# Designing an antibody Fv against the HrpF protein

HrpF target sequence: MSIAQISLPKGVGPHAEKLFDAITQASNADELNRAGGKAEGFVLGLESTKAIKSQVAESLYVAYDDAASQRAAELA

Starting Fv, numbered sequentially along each chain: VH: QVQLVQSGAEVKKPGASVKVSCKAFGYTFTNYAIHWVRQAPGQGLEWVGWINPNNGETNYAQKFQGRVTMTRDTSISTAYMELSRLRSDDTAVYYCARFTNSIQGLGIWGQGTMVTVSS VL: DIQMTQSPSSVSASVGDRVTIACRASESNGYDFNWYQQRPGKAPQLLIYADDTLQSGVPSRFSGSGSGTDFTLTINSLQPEDFATYYCQQYYDQIVTFGGGTKLEIK

Predicted complex (target, then binder):
Amino acid sequence: MSIAQISLPKGVGPHAEKLFDAITQASNADELNRAGGKAEGFVLGLESTKAIKSQVAESLYVAYDDAASQRAAELA
Amino acid sequence: QVQLVQSGAEVKKPGASVKVSCKAFGYTFTNYAIHWVRQAPGQGLEWVGWINPNNGETNYAQKFQGRVTMTRDTSISTAYMELSRLRSDDTAVYYCARFTNSIQGLGIWGQGTMVTVSS
Amino acid sequence: DIQMTQSPSSVSASVGDRVTIACRASESNGYDFNWYQQRPGKAPQLLIYADDTLQSGVPSRFSGSGSGTDFTLTINSLQPEDFATYYCQQYYDQIVTFGGGTKLEIK
């Protein structure tokens, strides 16, 4: 799933995509857990500062969770 | 060569429906939303809505809510926009378009489909 | 919903002129502005994204600037191929909004 269609504030999109790629390209479980944690912290930061609405935050969490679950299955 | 190719021109009477197709080439169809934008003769651009081809989720402009239905067939990489209860002021060129990656701008456009609604 | 007001609605100019087109959003939301060029009979083309970044292949005579609710497109040293209609656009809260357009005509 791509995050490119999720509406994001100025400058946020490239970072969101970089974090997504880190999840999908993780080479082991340790890298995957770190990448997932960074992505979740990123969304929490955006939501807690009101930079994005709750619905947008949920869309990002779902995209990152799905990518992480898929990558975990590929690494098993 | 990323490309969006649309179905041909349509002539319809008021009260009918029209279904325009948009076939995607050169990329993974399910990775990008397909947006629909229309333009009446001599007028500006008007966003109709988008569809996420991966899960079928849609978001329609308020003006079209209740008259537009967007669907897709992932097996042939094709998106559809159906507009019902047509009126003469629905006469327009209908474009499909796609964002380029993370820049959130519509960088890929179909060639347009002219829909004419006349009695 | 965001309202986008472009001004002027049309402008008449000569080759070599400097032209400025304005776009005003009804509220500030911190999201990117994009600009499109549409030549007669053609689909729109993305010209500028993220307020001021030129799309690949776009000549350096084009520039974007602005902040908050007020954004501008500037064309320095107008060329014959620049006679077209220009649109601003924002994607906010999953909704695409276009400005009303500015038609640039040869004087």

Every structure and outcome described here is a computed prediction, and none comes from an experiment.

## Round 1

What does heavy Y32N, in CDR-H1, do?

Prediction: The effect is neutral, and the starting design remains the template, the best design so far. Heavy Tyr32 rests against target Ala4, which the smaller Asn only grazes. That packing seems to contribute little.

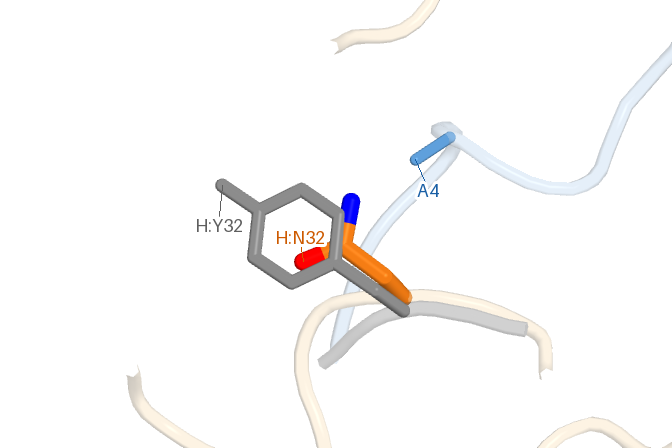
Heavy Y32N beside target Ala4, with the old side chain gray, the new one orange and the target blue. Dashes in these pictures mark polar contacts in a single prediction; the text follows the consensus of the predictions, so the two can differ.

## Round 2

How does heavy N54S, in CDR-H2, fare?

Prediction: Essentially nothing changes, so the template stays. Heavy Asn54 merely brushes target Met1, and Ser makes no lasting contact, so there is probably little to lose.

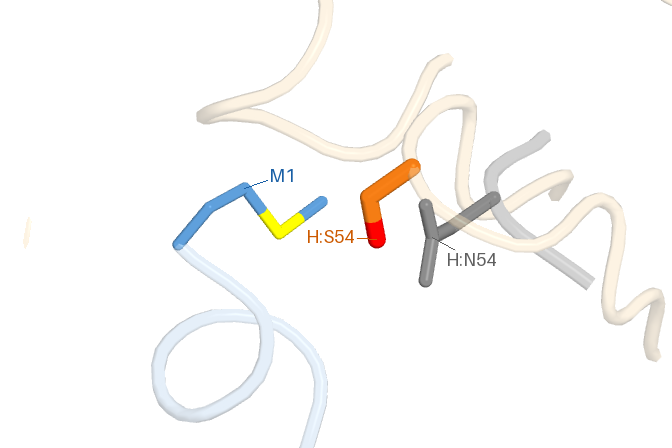
Heavy N54S near target Met1.

## Round 3

What follows from combining heavy Q104F in CDR-H3, light G30D in CDR-L1 and light Y91N in CDR-L3?

Prediction: A large loss, and none is kept. In the template, heavy Gln104 hydrogen-bonds to the backbone of target Ile6 and Leu8, and light Gly30 makes a backbone-to-backbone hydrogen bond with target Lys10. Light Tyr91 bonds to the backbone of target Gln5 and lies against target Gln5 and Ser7.

The variant cannot be placed reliably on the target, so its contacts are unknown. Phe lacks Gln's hydrogen-bonding amide and Asn lacks Tyr's reach, but no single substitution can be blamed.

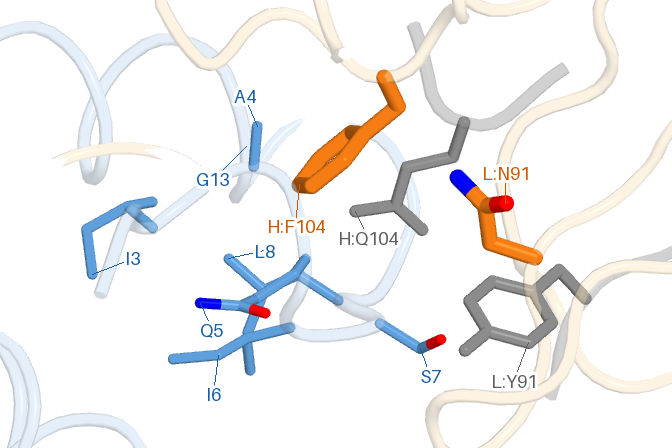
Heavy Q104F and light Y91N with target Ile3 through Leu8 and Gly13.

## Round 4

What about heavy Q104I and light Y91N together with light D32Q, in CDR-L1?

Prediction: The effect is strongly negative, and the template stands. No dependable binding arrangement emerges. Ile cannot make heavy Gln104's side-chain hydrogen bonds, and neutral Gln cannot replace the salt bridge between light Asp32 and target Lys10. Light Y91N is shared with round 3, which makes it a suspect without isolating it.

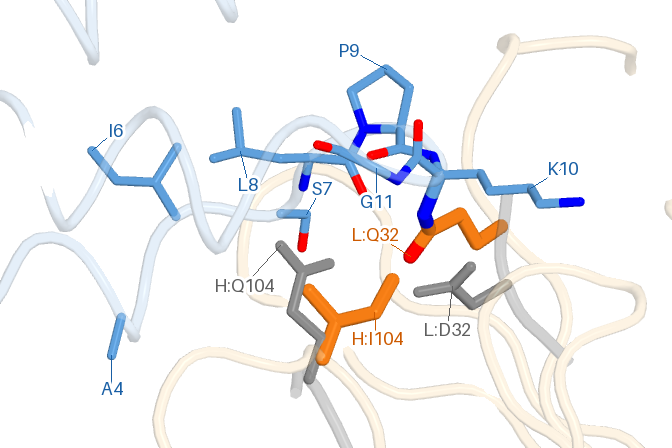
Heavy Q104I and light D32Q with target Ala4 and Ile6 through Gly11.

## Round 5

How does the design respond to light Y92D, in CDR-L3?

Prediction: It suffers a large loss, so Tyr stays. Light Tyr92 only skims target Ser7 and Lys53, yet with Asp the modelled complex becomes uncertain. These contacts do not explain the result; perhaps the ring supports its loop's shape.

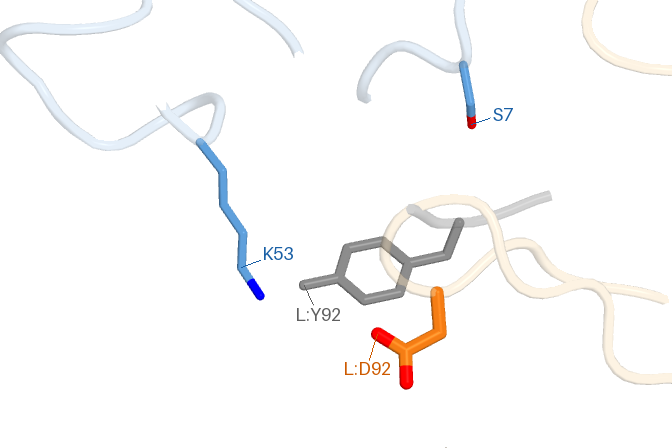
Light Y92D near target Ser7 and Lys53.

## Round 6

What does heavy Y32R, in CDR-H1, bring?

Prediction: No appreciable change, and it is not adopted. Arg preserves Tyr's packing against target Ala4 and adds a salt bridge to target Glu17. Meanwhile, target Lys10 gains packing from light Asp51 but loses its salt bridge to light Asp32. These changes may cancel.

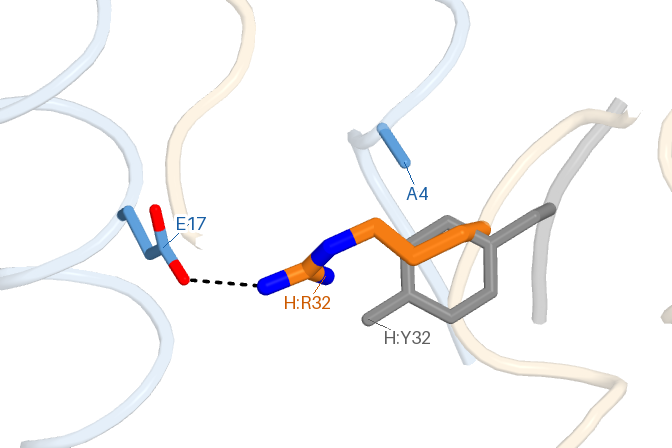
Heavy Y32R with target Ala4 and Glu17.

## Round 7

What happens with heavy N31R in CDR-H1, light D32E in CDR-L1 and light D93Q in CDR-L3?

Prediction: The effect is positive, and all three enter the template. Heavy Arg31 keeps the backbone hydrogen bond Asn makes to target Ser2, while its long, positive side chain lies against target Glu17 and forms salt bridges with target Glu17 and Asp21.

Each light substitution gives up a salt bridge. Light Glu32 only packs against target Lys10, and light Gln93 loses the bridge to target Lys53 while retaining its backbone bond to target Ser7. Elsewhere, heavy Trp50 settles against target Gln5, heavy Ser102 against target Pro14 and light Asp51 against target Lys10, while light Gln94 drops a hydrogen bond to target Ser7. Arg's charge pairing plausibly helps, but this round cannot assign the credit.

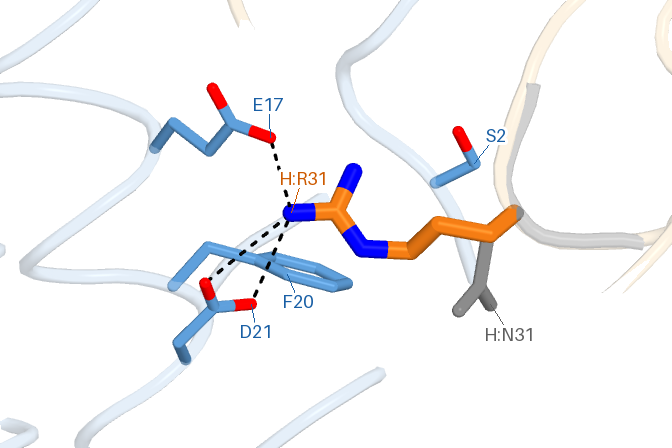
Heavy N31R with target Ser2, Glu17, Phe20 and Asp21, the earlier binder overlaid on the new pose.

## Round 8

How does light Y31M, in CDR-L1, turn out?

Prediction: A large loss leaves the template as it is. Light Tyr31 lies across target Ser7, Leu8 and Pro9 and hydrogen-bonds to that serine's backbone. The Met variant has no trustworthy placement. Flexible Met offers neither a flat ring nor a hydroxyl, and either may matter.

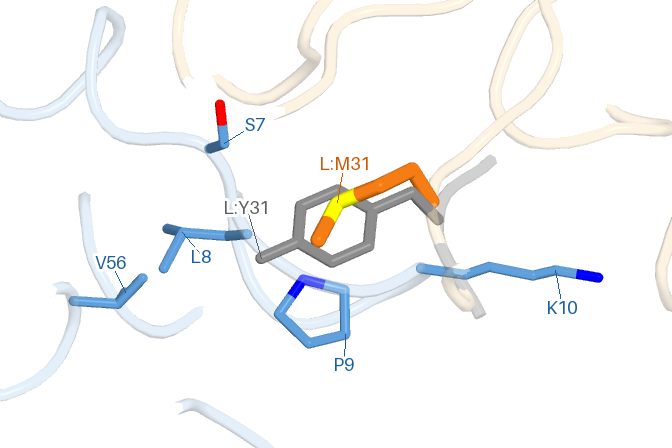
Light Y31M with target Ser7 through Lys10 and Val56.

## Round 9

What is the effect of heavy N52H, in CDR-H2?

Prediction: It is negative, and the template keeps Asn. Heavy Asn52 hardly reaches target Ser2 and Gln5, whereas His packs against both and hydrogen-bonds to the serine. The added contacts do not account for the loss, though fitting the bulkier ring may carry a cost.

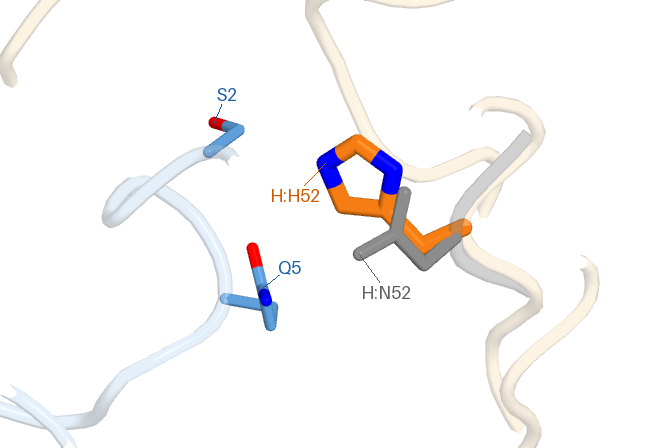
Heavy N52H beside target Ser2 and Gln5.

## Round 10

What comes of light Q94N, in CDR-L3?

Prediction: A gain, which gives a new template. Light Gln94 holds target Ser7 only through its own backbone. Asn keeps that hydrogen bond and adds bonds to the serine's backbone and side chain. Being one carbon shorter probably positions the same amide group better.

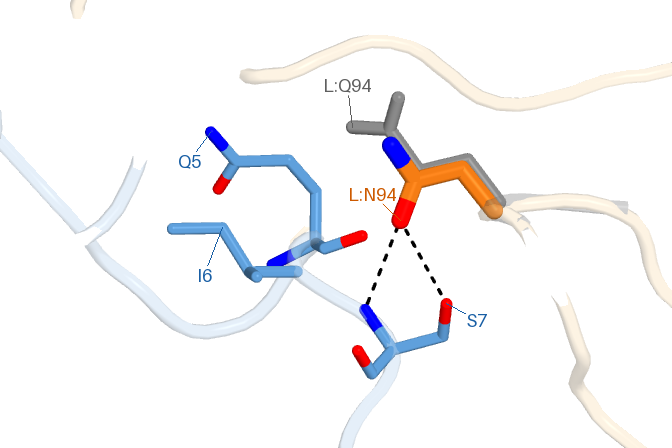
Light Q94N with target Gln5, Ile6 and Ser7.

## Round 11

What happens when heavy R31N restores the starting residue in CDR-H1?

Prediction: The result is a loss, so Arg stays. Asn only grazes target Met1, giving up the salt bridges to target Glu17 and Asp21, the packing against that glutamate and the backbone bond to target Ser2. This lone reversal supports the inference that heavy Arg31 contributes to the gain in round 7.

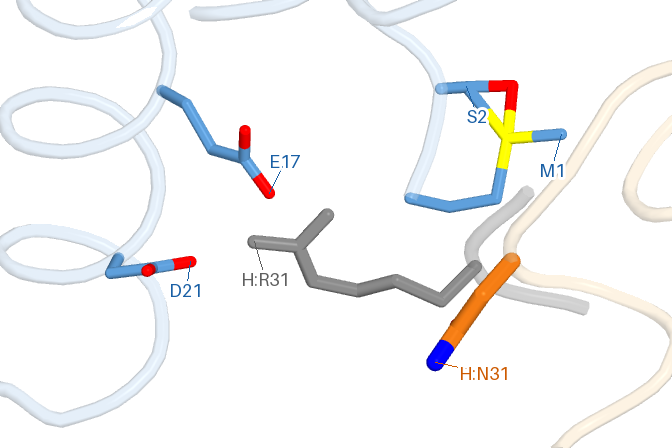
Heavy R31N with target Met1, Ser2, Glu17 and Asp21.

## Round 12

How does heavy R31S, at the same position, compare with the template?

Prediction: Its effect is negative, and it is set aside. Ser just brushes target Ser2 and loses Arg's hold on target Glu17 and Asp21. Heavy Phe99 takes over from heavy Trp50 against target Gln5, heavy Ser102 stops packing against target Pro14, and heavy Gln104 gains hydrogen bonds to the backbone of target Ala4 and Ile6. These shifts apparently do not compensate: like Asn, Ser lacks the length and charge to engage the acidic pair.

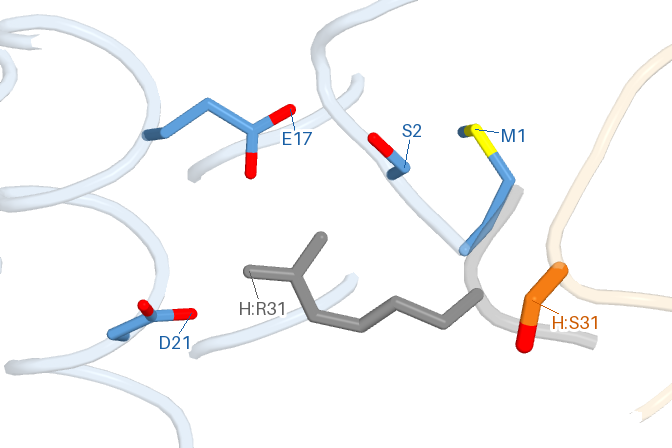
Heavy R31S with target Met1, Ser2, Glu17 and Asp21.

## Round 13

What does light G30Y, in CDR-L1, do?

Prediction: It brings a loss, and Gly is retained. The backbone-to-backbone hydrogen bond with target Lys10 survives, so the contacts offer no explanation. The loop may depend on glycine's small size or backbone freedom.

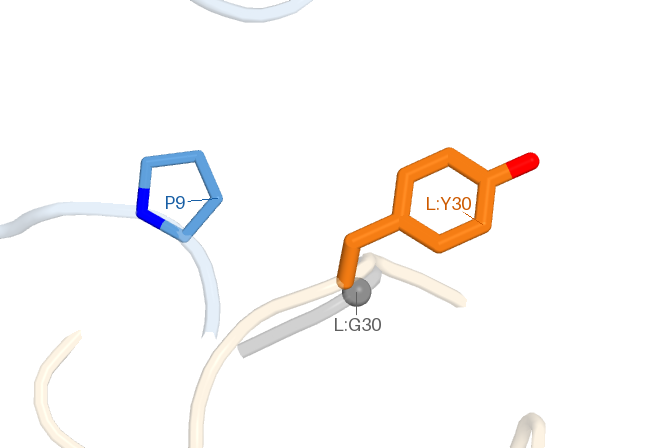
Light G30Y next to target Pro9.

## Round 14

How does light D51R, in CDR-L2, fare?

Prediction: The effect is strongly negative, and the template is unchanged. Light Asp51 packs against target Lys10 and forms a salt bridge with it. Arg keeps the packing but puts a positive charge beside the lysine's own. Trading attraction for repulsion likely outweighs the new contact between heavy Phe99 and target Ala4.

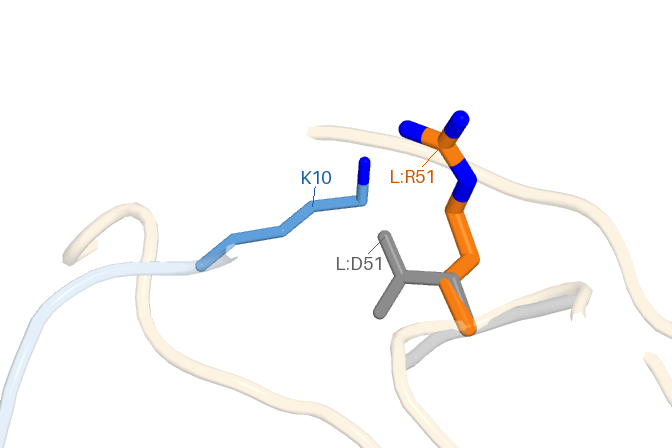
Light D51R beside target Lys10.

## Round 15

What follows from heavy N52D, in CDR-H2?

Prediction: The design gains, and Asp joins the template. Heavy Asn52 makes only glancing contact with target Met1, Ser2 and Gln5, while Asp hydrogen-bonds to that glutamine. Heavy Arg31 also comes to rest against target Phe20. Unlike His, Asp supplies a strong hydrogen-bond acceptor without adding bulk, which may explain their opposite outcomes.

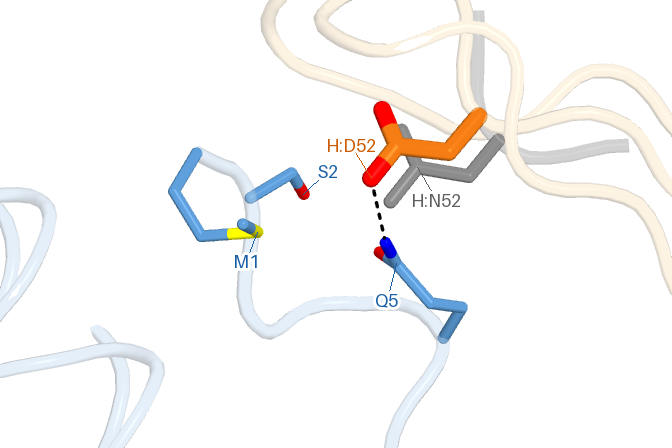
Heavy N52D with target Met1, Ser2 and Gln5.

## The resulting design

The best design carries heavy N31R and N52D with light D32E, D93Q and Q94N. It shows a large predicted gain over the start, and its interface is modelled with moderate confidence.

Final sequence: VH: QVQLVQSGAEVKKPGASVKVSCKAFGYTFTRYAIHWVRQAPGQGLEWVGWIDPNNGETNYAQKFQGRVTMTRDTSISTAYMELSRLRSDDTAVYYCARFTNSIQGLGIWGQGTMVTVSS VL: DIQMTQSPSSVSASVGDRVTIACRASESNGYEFNWYQQRPGKAPQLLIYADDTLQSGVPSRFSGSGSGTDFTLTINSLQPEDFATYYCQQYYQNIVTFGGGTKLEIK

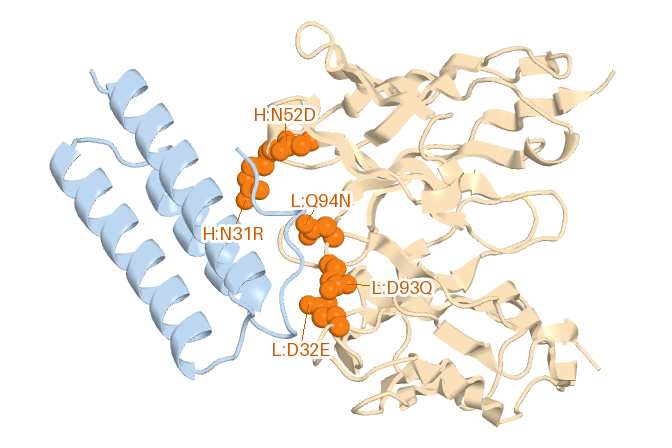
The final complex, with the target pale blue, the binder pale orange and the side chains that differ from the start as orange spheres.

## What HrpF wants from a binder

On the heavy chain, the predictions favor a long, positive side chain at position 31, where Arg reaches Glu17 and Asp21 on a target helix. At heavy 52 they favor a compact acceptor, Asp, for target Gln5. Heavy 32 and 54 tolerate the substitutions tried.

On the light chain, they favor Tyr31 along the target loop from Ser7 to Pro9, the short amide of Asn94 at target Ser7, and the negative charge of Asp51 beside target Lys10. Light Gly30 and Tyr92 are worth keeping, although their contacts do not reveal why. Keeping light Tyr91 and heavy Gln104 is prudent but less certain, since both change only in combinations, and heavy Gln104 is not among the final contacts.

The predictions argue against positive charge at light 51, short neutral residues at heavy 31, rings at heavy 52 or light 30, and replacing the light-chain tyrosines at the interface.